# Fitting a nanobody to a YdhG-like domain

A protein surface that mixes aromatic rings with exposed loops poses two chemical problems at once. The rings offer nonpolar area to cover, while the loops carry polar groups that need new hydrogen-bond partners when water is displaced. The target here, a YdhG-like domain-containing protein, presented such a surface to a 116-residue nanobody. All structures and outcomes below were computed predictions, and none was measured by experiment.

Target sequence: MAPFETVEAYLSALSGPSRDAVERLRATILAELPGAEERISYGIPAFFVDGRVAMYVAGWKGHVSVYPIPEGDEAYAAETAPYVAGRGTLKFPLSAPLPLELVARTARLHLNRVRGTGQPAG

Starting nanobody: QVQLVESGGGLVRTGGSLRLSCAASGSTLRISEVKWYRQAPGLQREWIATIGVIGDMDYASSVEGRFTGSRENEETVYLYLNNLEPEDTAVYYCEVESATYQATYWGQGTQVTVSS

Co-folded model of the target and the binder:
Amino acid sequence: MAPFETVEAYLSALSGPSRDAVERLRATILAELPGAEERISYGIPAFFVDGRVAMYVAGWKGHVSVYPIPEGDEAYAAETAPYVAGRGTLKFPLSAPLPLELVARTARLHLNRVRGTGQPAG
Amino acid sequence: QVQLVESGGGLVRTGGSLRLSCAASGSTLRISEVKWYRQAPGLQREWIATIGVIGDMDYASSVEGRFTGSRENEETVYLYLNNLEPEDTAVYYCEVESATYQATYWGQGTQVTVSS
Repeated sequence: MAPFETVEAYLSALSGPSRDAVERLRATILAELPGAEERISYGIPAFFVDGRVAMYVAGWKGHVSVYPIPEGDEAYAAETAPYVAGRGTLKFPLSAPLPLELVARTARLHLNRVRGTGQPAG
Repeated sequence: QVQLVESGGGLVRTGGSLRLSCAASGSTLRISEVKWYRQAPGLQREWIATIGVIGDMDYASSVEGRFTGSRENEETVYLYLNNLEPEDTAVYYCEVESATYQATYWGQGTQVTVSS
């Protein structure tokens, strides 16, 4: 199977529940990342701000995931703790409501990181 | 039909090194989370490493600093075992959770034996 070239092609290949969840994550993230460019990277949707990757999402059989985990305050760390998988992944089970407010905060933290470095878009 | 095969095990002396492979045909590894486990005789299967989708790595404390995972290509992932000790003797398995096929696969395992 050839790599997907667009986020739309990626989404079309997902099962219904996984597709629905990734679409909701996508919409939530795009609302927080004004002007973001969507690409496929590592075979999954990636969101670029000012030429730099802010975050990735992926759909799986029983969950959706977000990469990487940003640095946040103590409250953020506590709120994300149930979803942490390894060092860089937040996993959200499809059997429970998606914590979209937490996803939005995650996107805002990545936006701050990308723009807070002061590095110009390439 | 997906076939997942571990290889690269063998007999090695204490302090030696091996490179294990986890190989699968098709697109199985393209979008995947690969975990390595091992099982010594009479013990429960132990998680030892995870190679994440974007190349992030996580290791059990028992192997951190000695074992390193890497993705070679769309069909192969490696686990490098360095500074091996007799306690590392086990059958090593990879587990692949594939987003492409939305399924989880296990290999048959590869034996690692570390002699003093």

Numbering runs sequentially along each chain, without an antibody scheme, and residues belong to the nanobody unless marked as the target's.

In the starting model, all three binding loops took part. CDR1 lay against the target's N-terminus and G43, CDR2 placed V53 and I54 among aromatic rings, and CDR3 gathered around target W60. Each round applied one or more swaps to the working design, the best found up to that point.

## CDR1 and its neighboring loops

Round 1 tried S32->V, which ranked lower than the starting design. The serine had only grazed target W60, whereas valine pressed against target I44, W60 and Y67. The nanobody shifted, gaining contact with target Y42 and P68 but losing the hydrogen bonds from S27 and R30 to the backbone of target M1. The added packing may not have repaid the disturbance to CDR1.

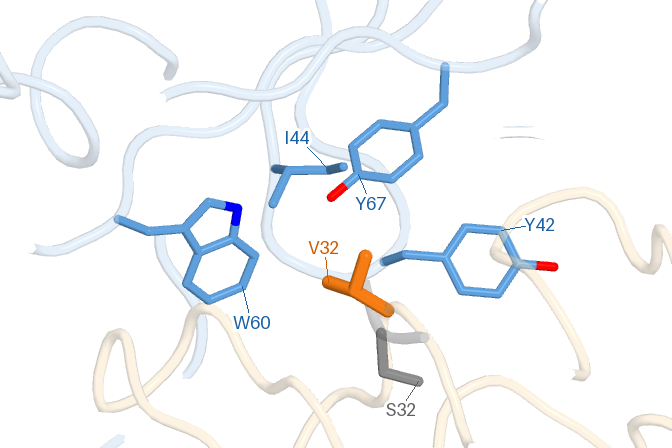
S32->V near target Y42, I44, W60 and Y67, with the old binder laid onto the new pose, the old side chain gray, the new one orange and target residues blue. Dashes in these pictures mark polar contacts in a single prediction; the text goes by what most predictions agree on, which may be fewer bonds.

Round 2 combined R30->W, D58->K, S98->D and A99->N, and ranked far lower. R30 had hydrogen-bonded to the backbone of target M1 and A2, A99 had rested on target W60, and D58 and S98 had made only glancing contacts. The variant could not be placed reliably on the target, so the cause remained unresolved.

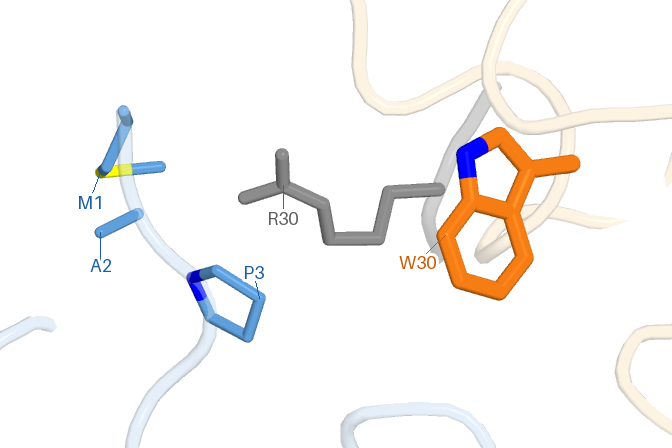
R30->W beside target M1, A2 and P3, with the variant laid onto the earlier pose.

In round 3, I31->T, S32->G, A99->K and T100->G together ranked far lower. The old I31, A99 and T100 had touched target G43, W60 and M1, respectively, and no dependable arrangement emerged for their replacements. The glycines might have loosened the loops, or lysine might have fitted poorly beside the tryptophan. The starting design stayed in place.

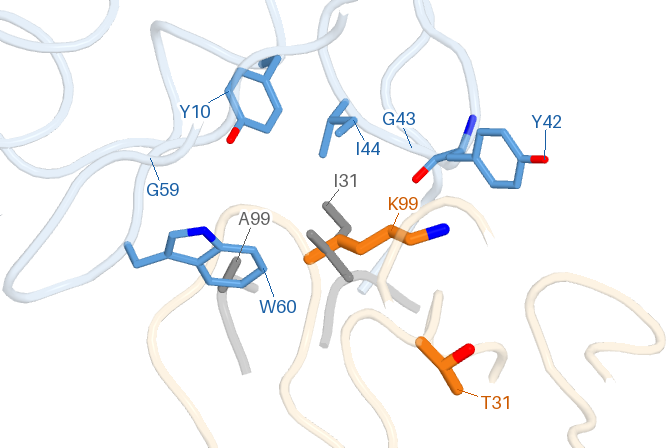
A99->K and I31->T with target Y10, Y42, G43 and W60.

## CDR2 and CDR3 at the aromatic rings

Round 4 paired G52->N with Y101->L; the result ranked higher and became the working design. Glycine had made no lasting contact, but asparagine lay against target Y67 and hydrogen-bonded to target T89. A flat, polar amide is well suited to a spot between a ring and a hydroxyl group. Position 101 had no stable contact before or after, which made N52 the likelier contributor, although neither swap was tested alone.

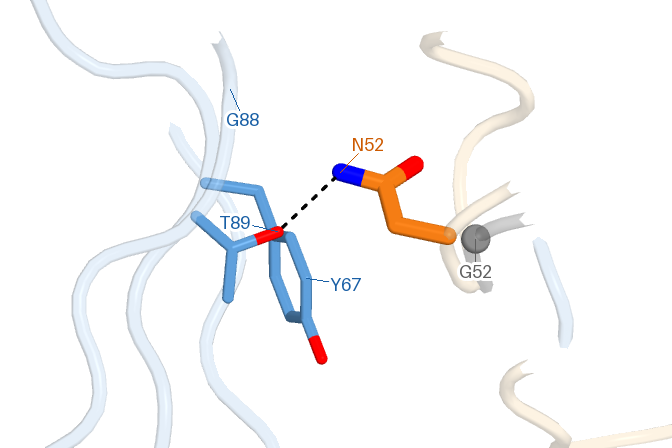
G52->N beside target Y67, G88 and T89.

A99->E, in round 5, left the ranking about level. Glutamate kept alanine's contact with target W60 and added both packing and a hydrogen bond with target Y10, while Q102 gained bonds to the backbone of target G59 and K61. The cost of drawing a carboxylate out of water may have offset these gains, and the swap was not kept.

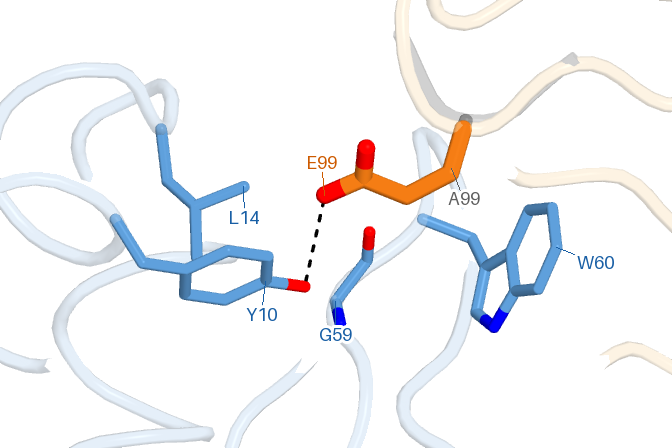
A99->E among target Y10, L14, G59 and W60.

With A99->S in round 6, the design ranked higher. Serine also stayed against target W60, and it hydrogen-bonded to target Y10 and the backbone of target G59. Nearby, I31 gained contact with target F4 and Y10, and T100 with target F4. A small, neutral hydroxyl apparently satisfied the polar groups here without bringing in a charge. S99 was carried forward.

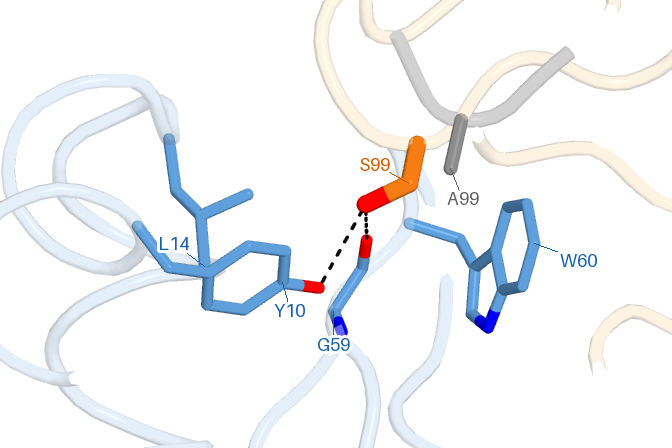
A99->S among target Y10, L14, G59 and W60.

Round 7 introduced S32->N, I54->Y, D56->V and Q102->H, a set that ranked far lower. S32 and D56 had been marginal to the interface. I54, however, had nestled among target Y42, Y56 and Y67, and Q102 had hydrogen-bonded to target S15 and the backbone of target G59. A rigid ring at either position could have spoiled the fit, but the variant's placement was too uncertain to tell.

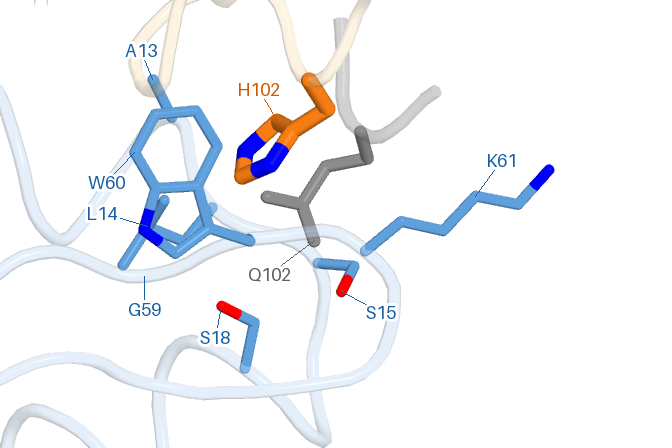
Q102->H near target L14, S15, G59, W60 and K61.

The single swap of round 8, S99->D, ranked far lower than the working design. Aspartate preserved the hydrogen bond to target Y10 and the contact with target W60, but lost the bond to the backbone of target G59. I31 also parted from target Y10, and V53 from target W60. A charge held close to the backbone was probably hard to accommodate here, whereas the longer glutamate may have had more freedom to position its own.

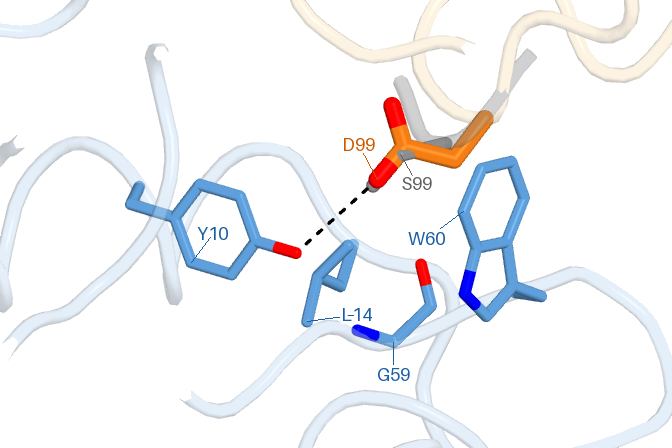
S99->D among target Y10, L14, G59 and W60.

Round 9 joined D58->Y to S99->G and ranked lower. Tyrosine spread across target G86, R87 and G88 and bonded to the backbone of the last, but gave up aspartate's salt bridge and hydrogen bond with target R87. Glycine removed serine's bonds to target Y10 and G59, and Q102 lost its bond to target S15. Either swap could have been responsible, and both were dropped.

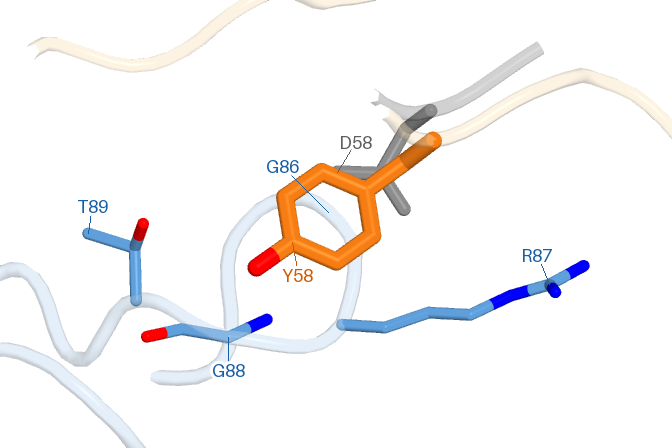
D58->Y beside target G86, R87, G88 and T89.

## The flanks of CDR3

In round 10, A103->V ranked lower. Neither side chain made a sustained contact with the target, although I31 lost touch with target Y10 and Q102 lost some packing against target S15. The branched valine may have altered the shape of the loop, but direct contacts did not explain the result.

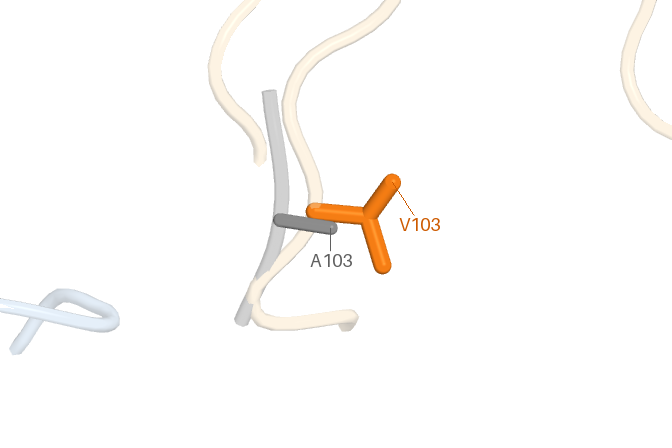
A103->V, with no target residue close enough to be drawn.

Round 11 brought together I54->V, E97->K, Q102->V and A103->T, and the variant ranked far lower. V54 still met the same target tyrosines, and K97 still lay on target W60. V102 could not reproduce glutamine's hydrogen bonds and no longer reached target L14 or S15, while I31 withdrew from target F4, Y10 and G43. The missing amide was a plausible cause, though its effect could not be separated from the charge reversal or the other swaps.

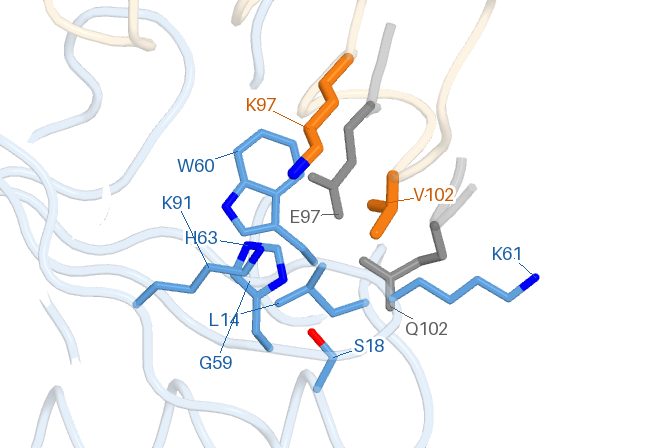
Q102->V and E97->K with target L14, G59, W60, K61 and K91.

## Around the target's N-terminus

T100->A, in round 12, ranked about the same as the working design. Alanine leaned on target F4 as threonine had, and Q102 lost some packing against target S15. A methyl group seemed sufficient beside the phenyl ring, with little need for a hydroxyl. The working design was left as it was.

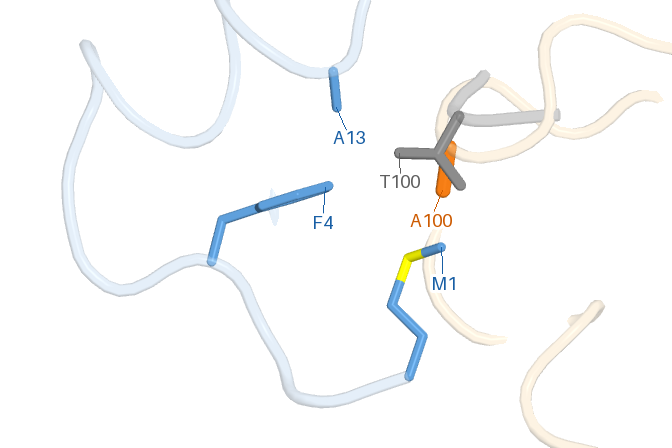
T100->A near target M1, F4 and A13.

Round 13 combined R30->L, I31->G, S32->T and T100->A, and ranked higher. Leucine exchanged arginine's hydrogen bond to the backbone of target M1 for nonpolar contact with target P3 and Y42. Glycine surrendered isoleucine's packing, but its backbone hydrogen-bonded directly to the backbone of target Y42, perhaps because the loop could now approach more closely. T32 only brushed target W60, A100 remained on target F4, and V53 lost contact with target W60.

Since T100->A alone had changed little, the gain probably came from the CDR1 swaps as a group. All four entered the working design.

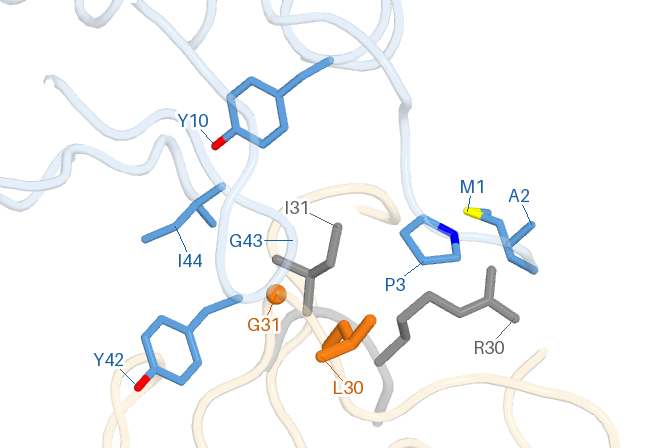
I31->G and R30->L with target M1, P3, Y10, Y42 and G43.

## The rim and center of the site

Round 14 tested S98->F, with no appreciable change in rank, and serine was retained. Despite its size, phenylalanine merely skimmed target W60, as serine had. Elsewhere, E33 and V53 gained contact with that ring and S27 bonded to the backbone of target M1, while Q102 lost its bond to target G59. Added nonpolar area seemed to offer little at a position that scarcely met the target.

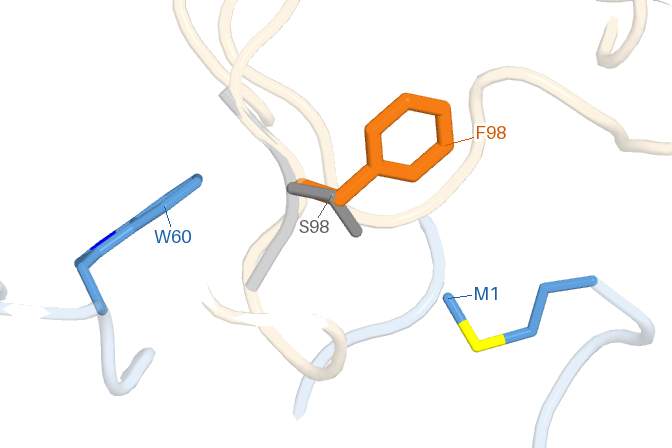
S98->F near target M1 and W60.

The swaps of round 15, G26->D, S98->A, S99->I and Q102->M, ranked far lower. Positions 26 and 98 stayed peripheral. Isoleucine lay against target Y10, L14 and W60, and methionine against target K61, but the hydrogen bonds made by S99 and Q102 disappeared. Target R87 also lost its backbone bond from M57 and its salt bridge with D58. The pattern suggested that nonpolar contact was a poor substitute for the polar network of CDR3, without singling out one swap.

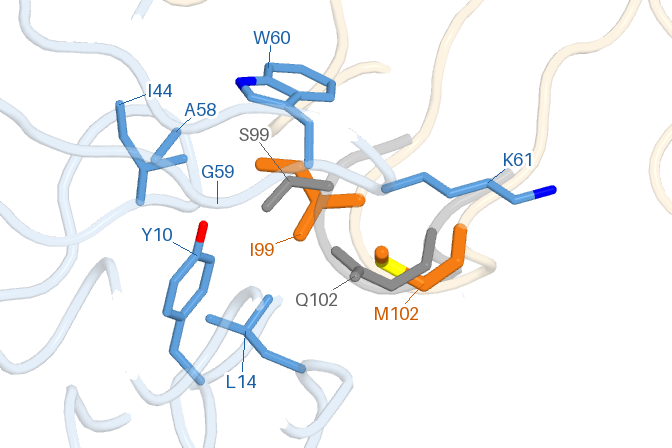
S99->I and Q102->M among target Y10, L14, G59, W60 and K61.

In round 16, D56->F ranked roughly level with the working design and was not adopted. Aspartate had hardly reached target R87 and G88, whereas phenylalanine settled against both and against target P68. The contacts did not reveal why this extra packing brought no gain.

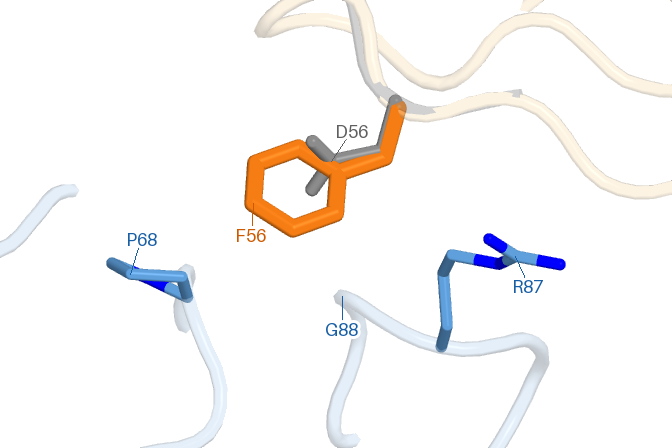
D56->F beside target P68, R87 and G88.

Round 17 paired I54->R with S99->R and ranked far lower. Isoleucine had sat among target Y42, Y56 and Y67, and serine had bridged target Y10 and G59. Long, charged arginines probably suited one or both sites poorly, although no trustworthy model of the complex was obtained to show how.

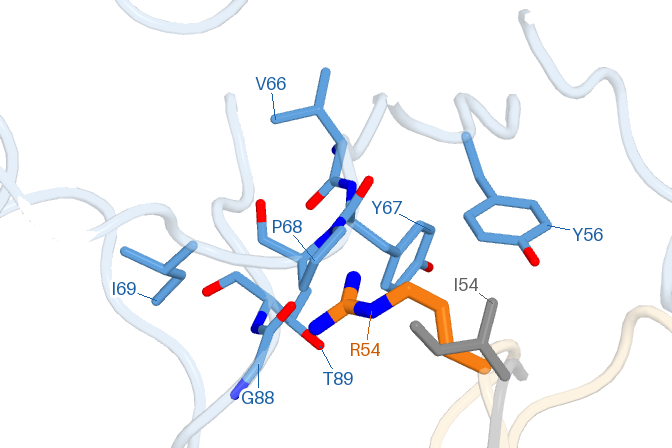
I54->R near target Y56, Y67, P68 and T89, with the variant laid onto the earlier pose.

## The assembled interface

The best design overall came from round 13 and ranked far higher than the start. It carried R30->L, I31->G, S32->T, G52->N, A99->S, T100->A and Y101->L, and its interface was predicted with confidence.

Final nanobody: QVQLVESGGGLVRTGGSLRLSCAASGSTLLGTEVKWYRQAPGLQREWIATINVIGDMDYASSVEGRFTGSRENEETVYLYLNNLEPEDTAVYYCEVESSALQATYWGQGTQVTVSS

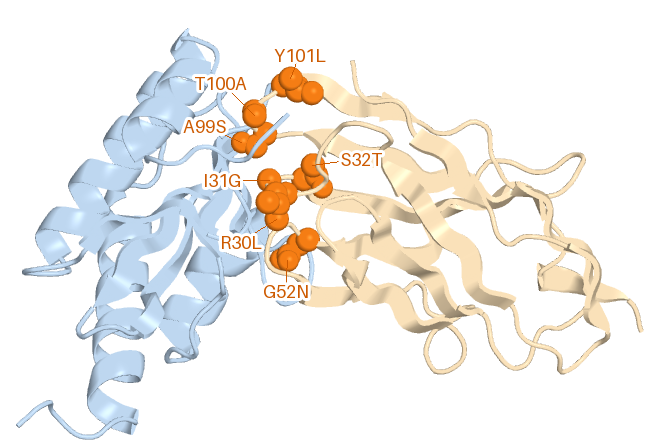
The whole final complex, with the target pale blue, the binder pale orange and side chains that differ from the start shown as orange spheres.

For this target, the predictions favored modest nonpolar side chains interspersed with well-placed hydrogen bonds. In CDR1, that meant leucine at 30 against target P3 and Y42, with glycine at 31 pairing backbone to backbone. In CDR2, aliphatic V53 and I54 covered target I44 and the tyrosine cluster, the amide of N52 reached target T89, and acidic D58 joined the M57 backbone in holding target R87.

In CDR3, the clearest preference was for a small, neutral hydroxyl at 99, bonded to target Y10 and G59. Around it, E97 lay on target W60, A100 on target F4 and L101 on target M1, while the amide of Q102 linked target S15 and G59.

The predictions disfavored aspartate at 99 and valine at 32 or 103, each tested alone. Combinations that replaced I54, D58 or Q102, or put a bulky residue at 99, also ranked lower, although individual blame was less certain. Phenylalanine at 56 or 98 added no predicted benefit, so the favored course was to match each side chain to its local chemistry before seeking more contact area.